# Side-chain replacements in a minibinder against a Thermaerobacter TRASH domain-containing protein

The target was a TRASH domain-containing protein from Thermaerobacter.

Target sequence: MAVDPVCGMTIDESTAEEMGIETVQYRGTTYYFCCPYCRKQFEQDPERYIKQAPGTHHDAIHGDGPA

Starting binder sequence: GQQKEKGIIAIIKEAKQRLQEAIKEFKKDKSKENKRKIIEIIQELIEILKELVEEIKKHHHHNDDLEEMVINAIKMAEKIKDKIKKLD

Backbone model:
């Protein structure tokens, strides 16, 4: 189970193919999106959406990963 | 205005969540009765989303992002519905 970081929708990975769930790998983490719009928003500013993760030790603090 | 826009986004999110649940239900029970029930649910969601597009065009004609969100949701729902109809 995953959560779209843009809209907060809970994504069941078992439905990903049917829903047309899109993914982006960012700094070694795979993010799931309910629609192309959310993926587009995330790609424009990934740091905006991942900084609200609980805890202070997340990969977003380190520099950019490969494109 | 902005209060209305926030409600529209919530409707889109709920519709997508219901689509996901419909797919899960179909995968658990592929009987003809459940298949028909699931298709009806998806069709209802499509109708709701189509009405939402019309509301956006009437009241939010400068909000291309919001309209795009709903149009993409409609396309996704129709694709899922057609996929399920072809699975016998």
């Amino acid at each position: 189970m995953a959560v779209d970081p843009v809209c907060g929708m809970t994504i069941d990975e078992s439905t990903a193919e049917e829903m047309g769930i899109e993914t982006v790998q960012y700094r070694g983490t795979t993010y799931y999106f309910c629609c192309p719009y959310c993926r587009k928003q995330f790609e424009q500013d990934p740091e905006r959406y991942i900084k609200q993760a609980p805890g202070t030790h997340h990969d977003a603090i380190h520099g950019d990963g490969p494109a | 205005g902005q209060q209305k826009e926030k409600g529209i986004i919530a409707i889109i999110k709920e519709a997508k969540q219901r689509l996901q649940e419909a797919i899960k239900e179909f995968k658990k029970d592929k009987s003809k009765e459940n298949k028909r029930k699931i298709i009806e649910i998806i069709q209802e969601l499509i109708e709701i989303l189509k009405e939402l597009v019309e509301e956006i065009k009437k009241h939010h004609h400068h909000n291309d992002d919001l309209e795009e969100m709903v149009i993409n949701a409609i396309k996704m729902a129709e694709k899922i519905k057609d996929k399920i109809k072809k699975l016998d």

All structures and effects described here were derived by computation, and none was measured experimentally.

## Step 1: Lys16→Met + Ile80→Met

Lys16→Met + Ile80→Met was predicted to improve binding over the starting design, and this variant became the current lead. In helix 1, Lys16 had rested against the target's Met9, Cys34 and Cys35; methionine exchanged the Cys35 contact for one with target Met19. In helix 3, Met80 kept isoleucine's contact with Met19 but left target Glu18. An uncharged chain plausibly suited this sulfur-rich surface better than lysine, although the two replacements were not tested separately.

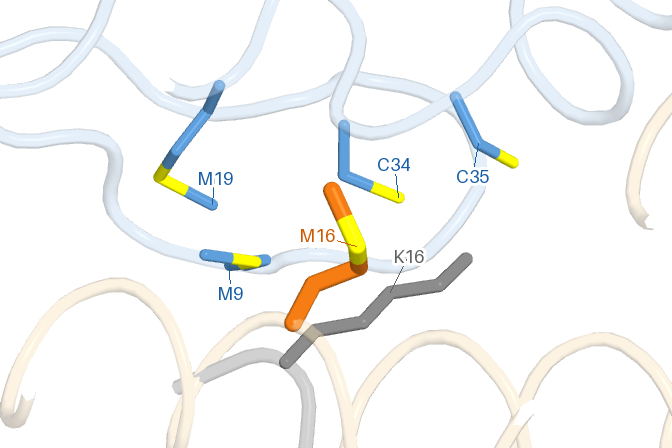
Lys16→Met beside target Met9, Met19, Cys34 and Cys35, with the old side chain in gray, the new one in orange and target residues in blue. In every panel, a dashed line is a polar contact in that particular model; some don't hold up in repeat predictions, and the text doesn't count them.

## Step 2: Glu5→Phe + Met80→Trp

Glu5→Phe + Met80→Trp was predicted to impair binding severely and was discarded. Glu5, in helix 1, had only grazed the target's Tyr37 and Gln41, while Met80 had lain against target Met19. The variant could not be placed reliably on the target, so its contacts were unknown. Either aromatic ring may have been too bulky.

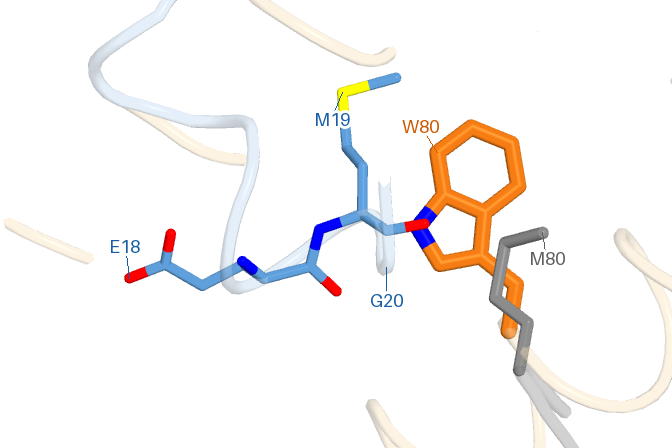
Met80→Trp with target Glu18, Met19 and Gly20.

## Step 3: Lys83→Arg

Lys83→Arg was predicted to boost binding and was carried forward. From helix 3, lysine had hydrogen-bonded to the backbone of target Glu17 and touched Glu18. Arginine bonded to the backbone of Glu17, Glu18 and Met19. Carbonyl groups at the end of a helix lack their usual partners, and the broad guanidinium group was probably better able to satisfy those of this target helix.

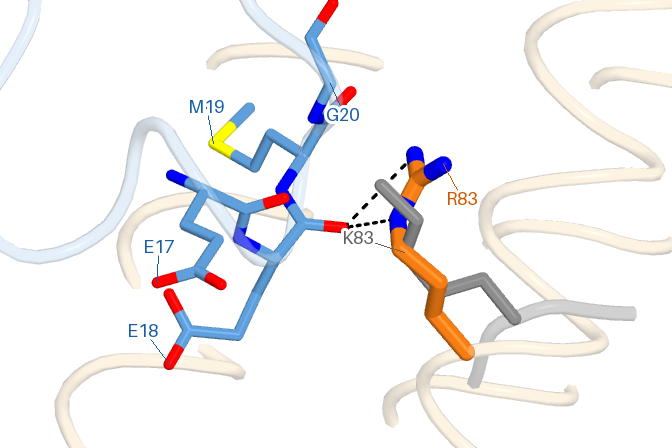
Lys83→Arg with target Glu17, Glu18, Met19 and Gly20.

## Step 4: Ile9→Leu + Asp88→Asn

Ile9→Leu + Asp88→Asn was predicted to be highly beneficial, and both replacements entered the current lead. In helix 1, Leu9 retained isoleucine's contacts with target Cys7 and Tyr37 and also reached Cys38, perhaps because leucine branches farther from the backbone. Residue 88, at the binder's C-terminus, had no lasting contact in either form. The visible change was therefore at position 9, but removal of a negative charge at 88 could also have contributed.

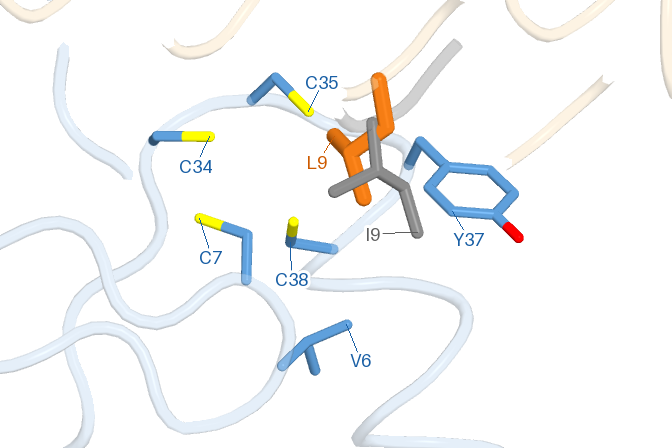
Ile9→Leu with target Val6, Cys7, Cys34, Cys35, Tyr37 and Cys38.

## Step 5: Ile23→Phe

Ile23→Phe was predicted to diminish binding sharply and was not kept. Both side chains reached from helix 1 to the target's Thr15, Glu18 and Met19, but neighboring binder residues suffered. Met16 lost target Met19, and Gln20 lost both its hydrogen bond and its packing with Thr15. The larger ring apparently disturbed the fit of the two helices.

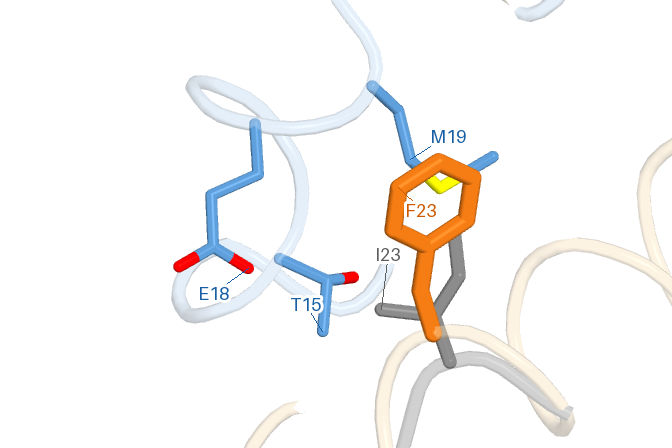
Ile23→Phe against target Thr15, Glu18 and Met19.

## Step 6: Asn72→Trp + Arg83→Asp

With Asn72→Trp + Arg83→Asp, binding was predicted to be greatly impaired, so the current lead stood. Trp72, in helix 3, touched target Pro36 just as asparagine had. Asp83 gave up arginine's backbone hydrogen bonds, which a carboxylate cannot donate, and placed negative charge near an acidic stretch of the target. The salt bridge from binder Glu68 to target Lys40 also disappeared. Charge reversal offered a likely explanation, though tryptophan may have shared responsibility.

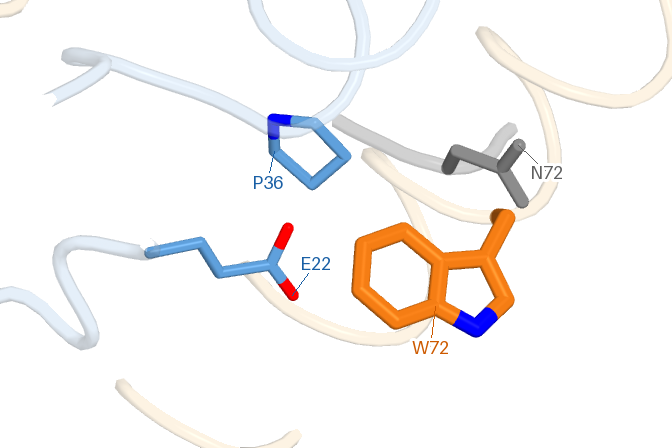
Asn72→Trp with target Glu22 and Pro36.

## Step 7: Ile23→Met + Met69→Leu

Ile23→Met + Met69→Leu was predicted to be strongly deleterious and was dropped. Met23 kept isoleucine's partners, and Leu69 in helix 3 still touched target Tyr37. However, the binder's Met16 again lost target Met19, and its Gln20 again lost Thr15. This repetition of the phenylalanine pattern suggested limited room at position 23, without excluding an effect of Leu69.

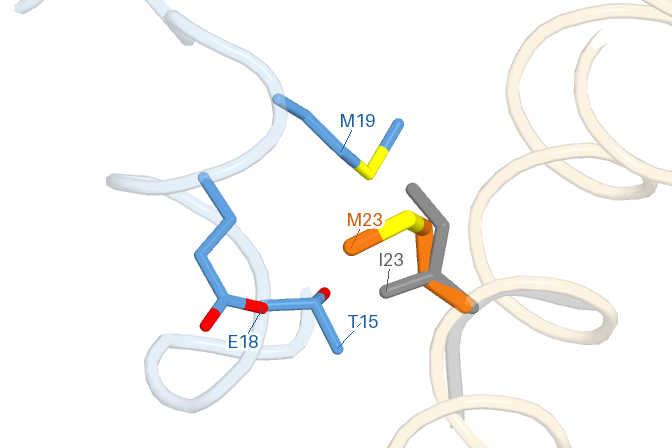
Ile23→Met against target Thr15, Glu18 and Met19.

## Step 8: Asn72→Asp

Asn72→Asp was predicted to be neutral, leaving the current lead unchanged. Aspartate preserved the contact with target Pro36 and added a salt bridge to Lys40. Surface ion pairs often gain little because both charges must shed water, which may explain why this one brought no advantage.

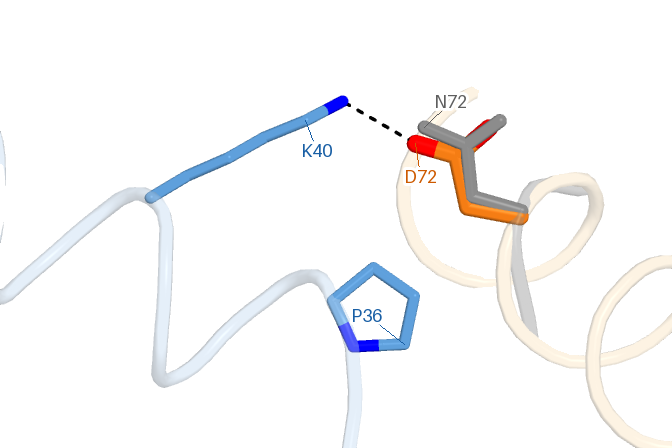
Asn72→Asp beside target Pro36 and Lys40.

## Step 9: Leu19→Ile + Asn72→Asp + Asp82→Glu

Leu19→Ile + Asn72→Asp + Asp82→Glu was predicted to improve binding, and all three were adopted. In helix 1 of the binder, Leu19 had merely brushed the target's Met19, whereas Ile19 packed against it. Asp72 again paired with target Lys40, and position 82 in helix 3 remained out of contact. Binder Arg83 traded its bond to the Met19 backbone for packing on Glu18. Since Asp72 alone had been neutral, closer packing by Ile19 was a plausible but unproven source of the gain.

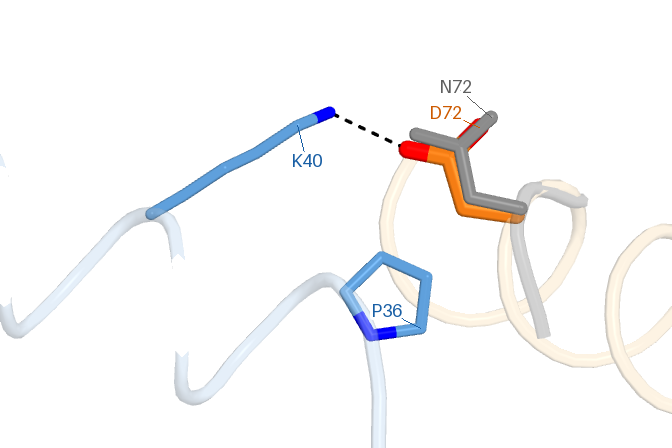
Asn72→Asp with target Pro36 and Lys40.

## Step 10: Leu9→Glu

Leu9→Glu was predicted to impair binding greatly and was rejected. Glutamate lost leucine's contacts with target Cys7 and Cys38, touching Val6 and Tyr37 instead. Nearby binder residues rearranged around Tyr37, and the bridge from Glu68 to target Lys40 broke. A carboxylate was probably ill suited to this largely nonpolar site.

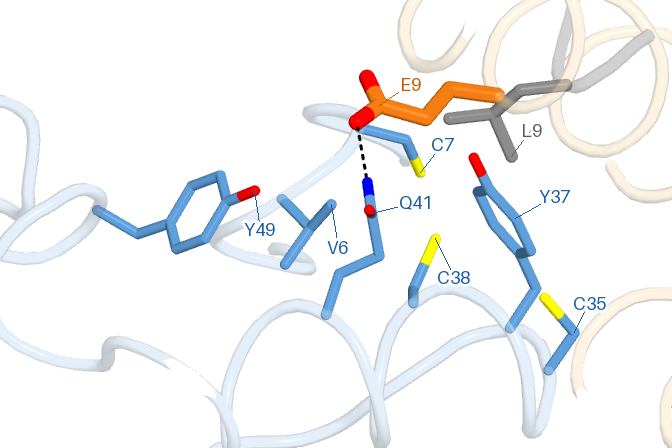
Leu9→Glu among target Val6, Cys7, Cys35, Tyr37, Cys38, Gln41 and Tyr49.

## Step 11: Leu9→Glu + Ile12→Phe + Leu87→Ile

A large loss of binding was predicted for Leu9→Glu + Ile12→Phe + Leu87→Ile, and none was retained. Glu9 again failed to reach target Cys38. Phe12, in helix 1, touched target Cys35 as isoleucine had, while Ile87 in the binder's tail largely withdrew from target Glu18. Both binder salt bridges to Lys40 vanished. Glu9 had been damaging by itself, so little could be concluded about its companions.

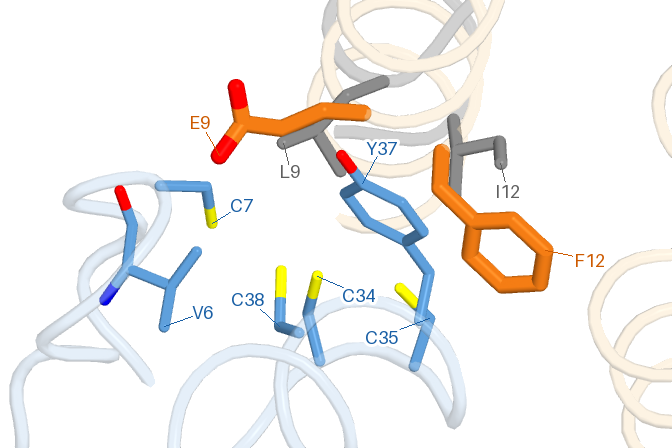
Leu9→Glu + Ile12→Phe with target Val6, Cys7, Cys34, Cys35, Tyr37 and Cys38.

## Step 12: Met16→Gln + Gln20→Glu

Met16→Gln + Gln20→Glu was predicted to diminish binding drastically and was set aside. Gln16 gained a hydrogen bond to the backbone of target Cys34 but left Met9. Gln20, in helix 1, had packed across target Met9, Ile11, Asp12, Thr15 and Met19, hydrogen-bonding to Thr15 and the backbone of Thr10 and Asp12. Glu20 merely touched Asp12 and Met19, and binder Leu9 lost its contacts as well. Acid beside target Asp12 and greater polarity at position 16 could each have been costly.

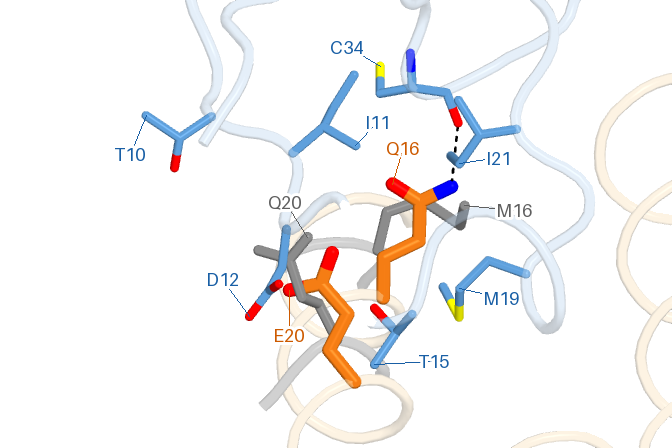
Gln20→Glu + Met16→Gln with target Thr10, Ile11, Asp12, Thr15, Met19, Ile21 and Cys34.

## Step 13: Lys27→Pro + Arg83→His

Lys27→Pro + Arg83→His was predicted to be severely deleterious, and the current lead was kept. Proline abolished lysine's salt bridge with target Glu18 and its hydrogen bond to the Ser14 backbone, and may also have distorted helix 1. The shorter His83 still touched Glu18 but lost arginine's backbone bonds. Both replacements thus removed positive charge from around the target's acidic helix.

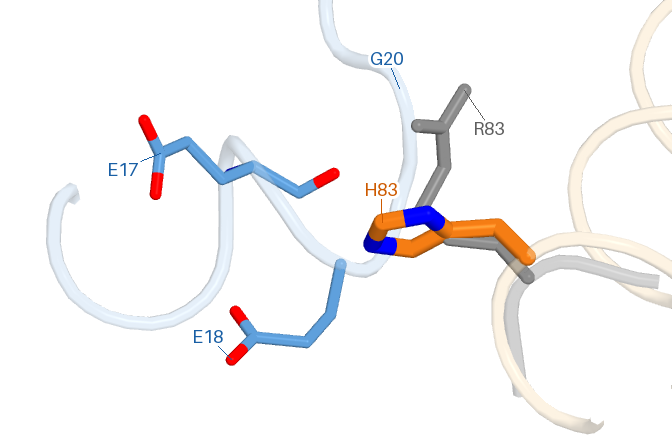
Arg83→His with target Glu17, Glu18 and Gly20.

## Step 14: Glu68→Val + Met80→Arg + Ile84→Val

Glu68→Val + Met80→Arg + Ile84→Val, all in helix 3, was predicted to impair binding and was not adopted. Arg80 stayed against target Met19 and added hydrogen bonds to the backbone of Met19, Gly20 and Cys34. Val68, however, could not bridge to target Lys40, and Val84 lost a marginal contact with Glu18. The new bonds apparently did not offset these losses or the cost of confining arginine's charge.

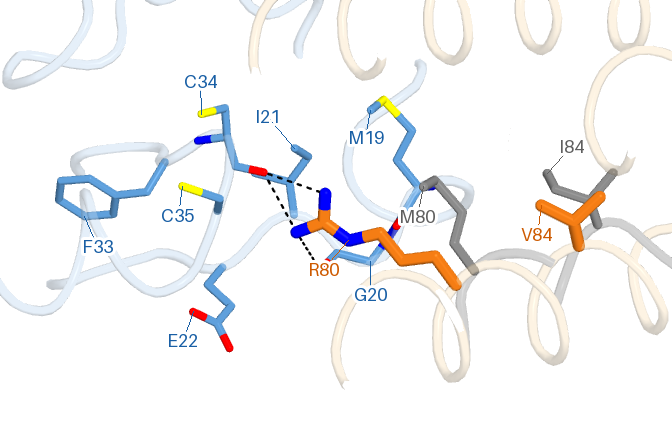
Met80→Arg + Ile84→Val with target Met19, Gly20, Ile21, Glu22, Phe33, Cys34 and Cys35.

## Step 15: Ile12→Ala + Glu68→Gln

Ile12→Ala + Glu68→Gln was predicted to diminish binding greatly and was discarded. Alanine no longer reached target Cys35, and neutral Gln68 lost the bridge to Lys40. Binder Glu5 also parted from target Tyr37, and Leu9 from Cys7. Shrinking position 12 may have loosened this end of the interface, but its effect could not be separated from the lost charge.

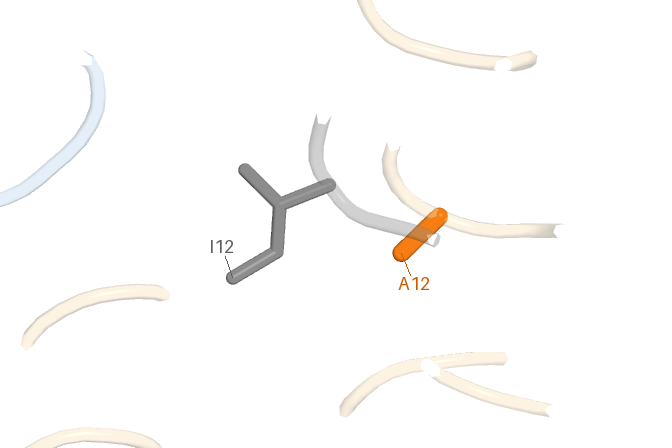
Ile12→Ala, with the old binder laid onto the new pose and no target residue close enough to be drawn.

## Step 16: Gln2→Lys + Lys37→Arg

Gln2→Lys + Lys37→Arg was predicted to leave binding essentially unchanged and was not carried forward. Neither original residue had held a lasting contact, nor did the binder's new Arg37 in helix 2. Lys2, at the start of helix 1, brought like charge near target Arg48, and binder Arg83 lost its bond to the Glu17 backbone. Neither change had an evident cost.

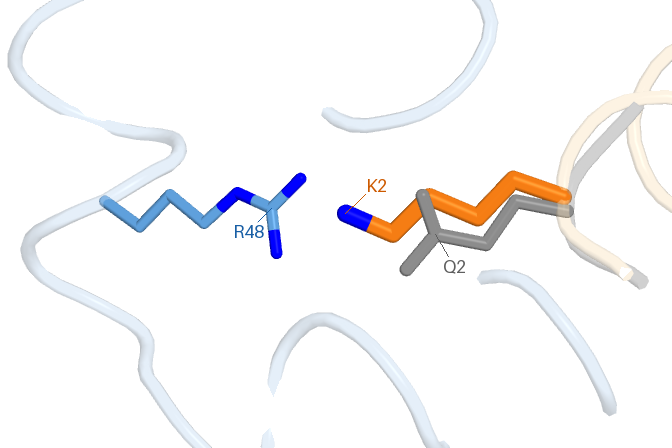
Gln2→Lys near target Arg48.

## Step 17: Gln20→Tyr + Ile23→Val

Gln20→Tyr + Ile23→Val was predicted to be neutral, so the current lead remained. Tyrosine forfeited glutamine's hydrogen bonds but covered the same surface and also reached target Ala16. The smaller Val23 touched only target Thr15, while binder Lys27 gained hydrogen bonds to Ser14 and Thr15. Added packing and new polar contacts may have balanced the losses.

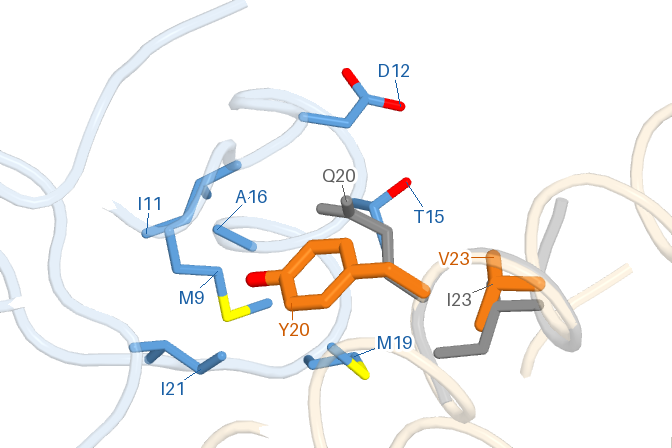
Gln20→Tyr + Ile23→Val with target Met9, Ile11, Asp12, Thr15, Ala16, Met19 and Ile21.

## The resulting design

The best design overall came from step 9 and carried Ile9→Leu + Lys16→Met + Leu19→Ile + Asn72→Asp + Ile80→Met + Asp82→Glu + Lys83→Arg + Asp88→Asn. It was predicted to bind far better than the starting design, through a confidently modelled interface.

Final binder sequence: GQQKEKGILAIIKEAMQRIQEAIKEFKKDKSKENKRKIIEIIQELIEILKELVEEIKKHHHHNDDLEEMVIDAIKMAEKMKERIKKLN

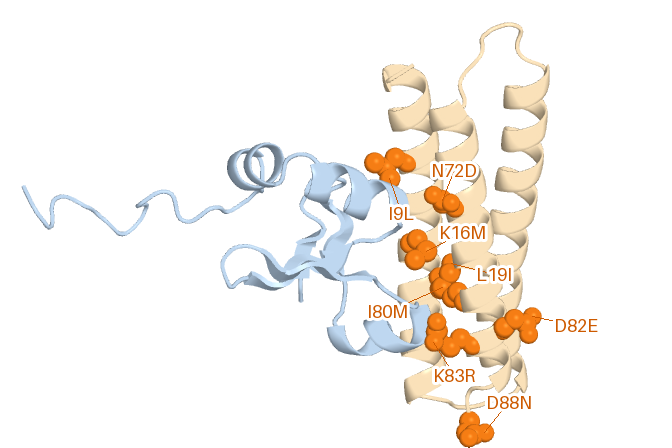
The final complex, with the target in pale blue, the binder in pale orange and side chains that differ from the start as orange spheres.

## What the predictions favored

The predictions favored medium-sized nonpolar side chains on helices 1 and 3. Binder Met16, Ile19, Ile23 and Met80 surrounded the target's Met19, while binder Leu9, Ile12, Met69 and Met76 covered its cysteines, Pro36 and Tyr37. Compact residues appeared to suit position 23.

Polar positions needed appropriate donors and charges. Binder Gln20 bonded along the target's Thr10–Thr15 stretch, although tyrosine was tolerated there alongside Val23. Binder Lys13 bonded to the Cys7 backbone, Lys24 and Lys27 paired with target Asp12 and Glu18, and arginine was preferred at 83 for reaching backbone carbonyls. Both variants that replaced binder Glu68, a partner of target Lys40, fared worse, though each carried other replacements; a further acid at 72 was neutral alone.

The clearest things to avoid were glutamate at binder position 9 and phenylalanine at 23. Acid at 20 or 83, histidine at 83, proline at 27, alanine at 12 and tryptophan at 80 were also suspect, but appeared only in combinations.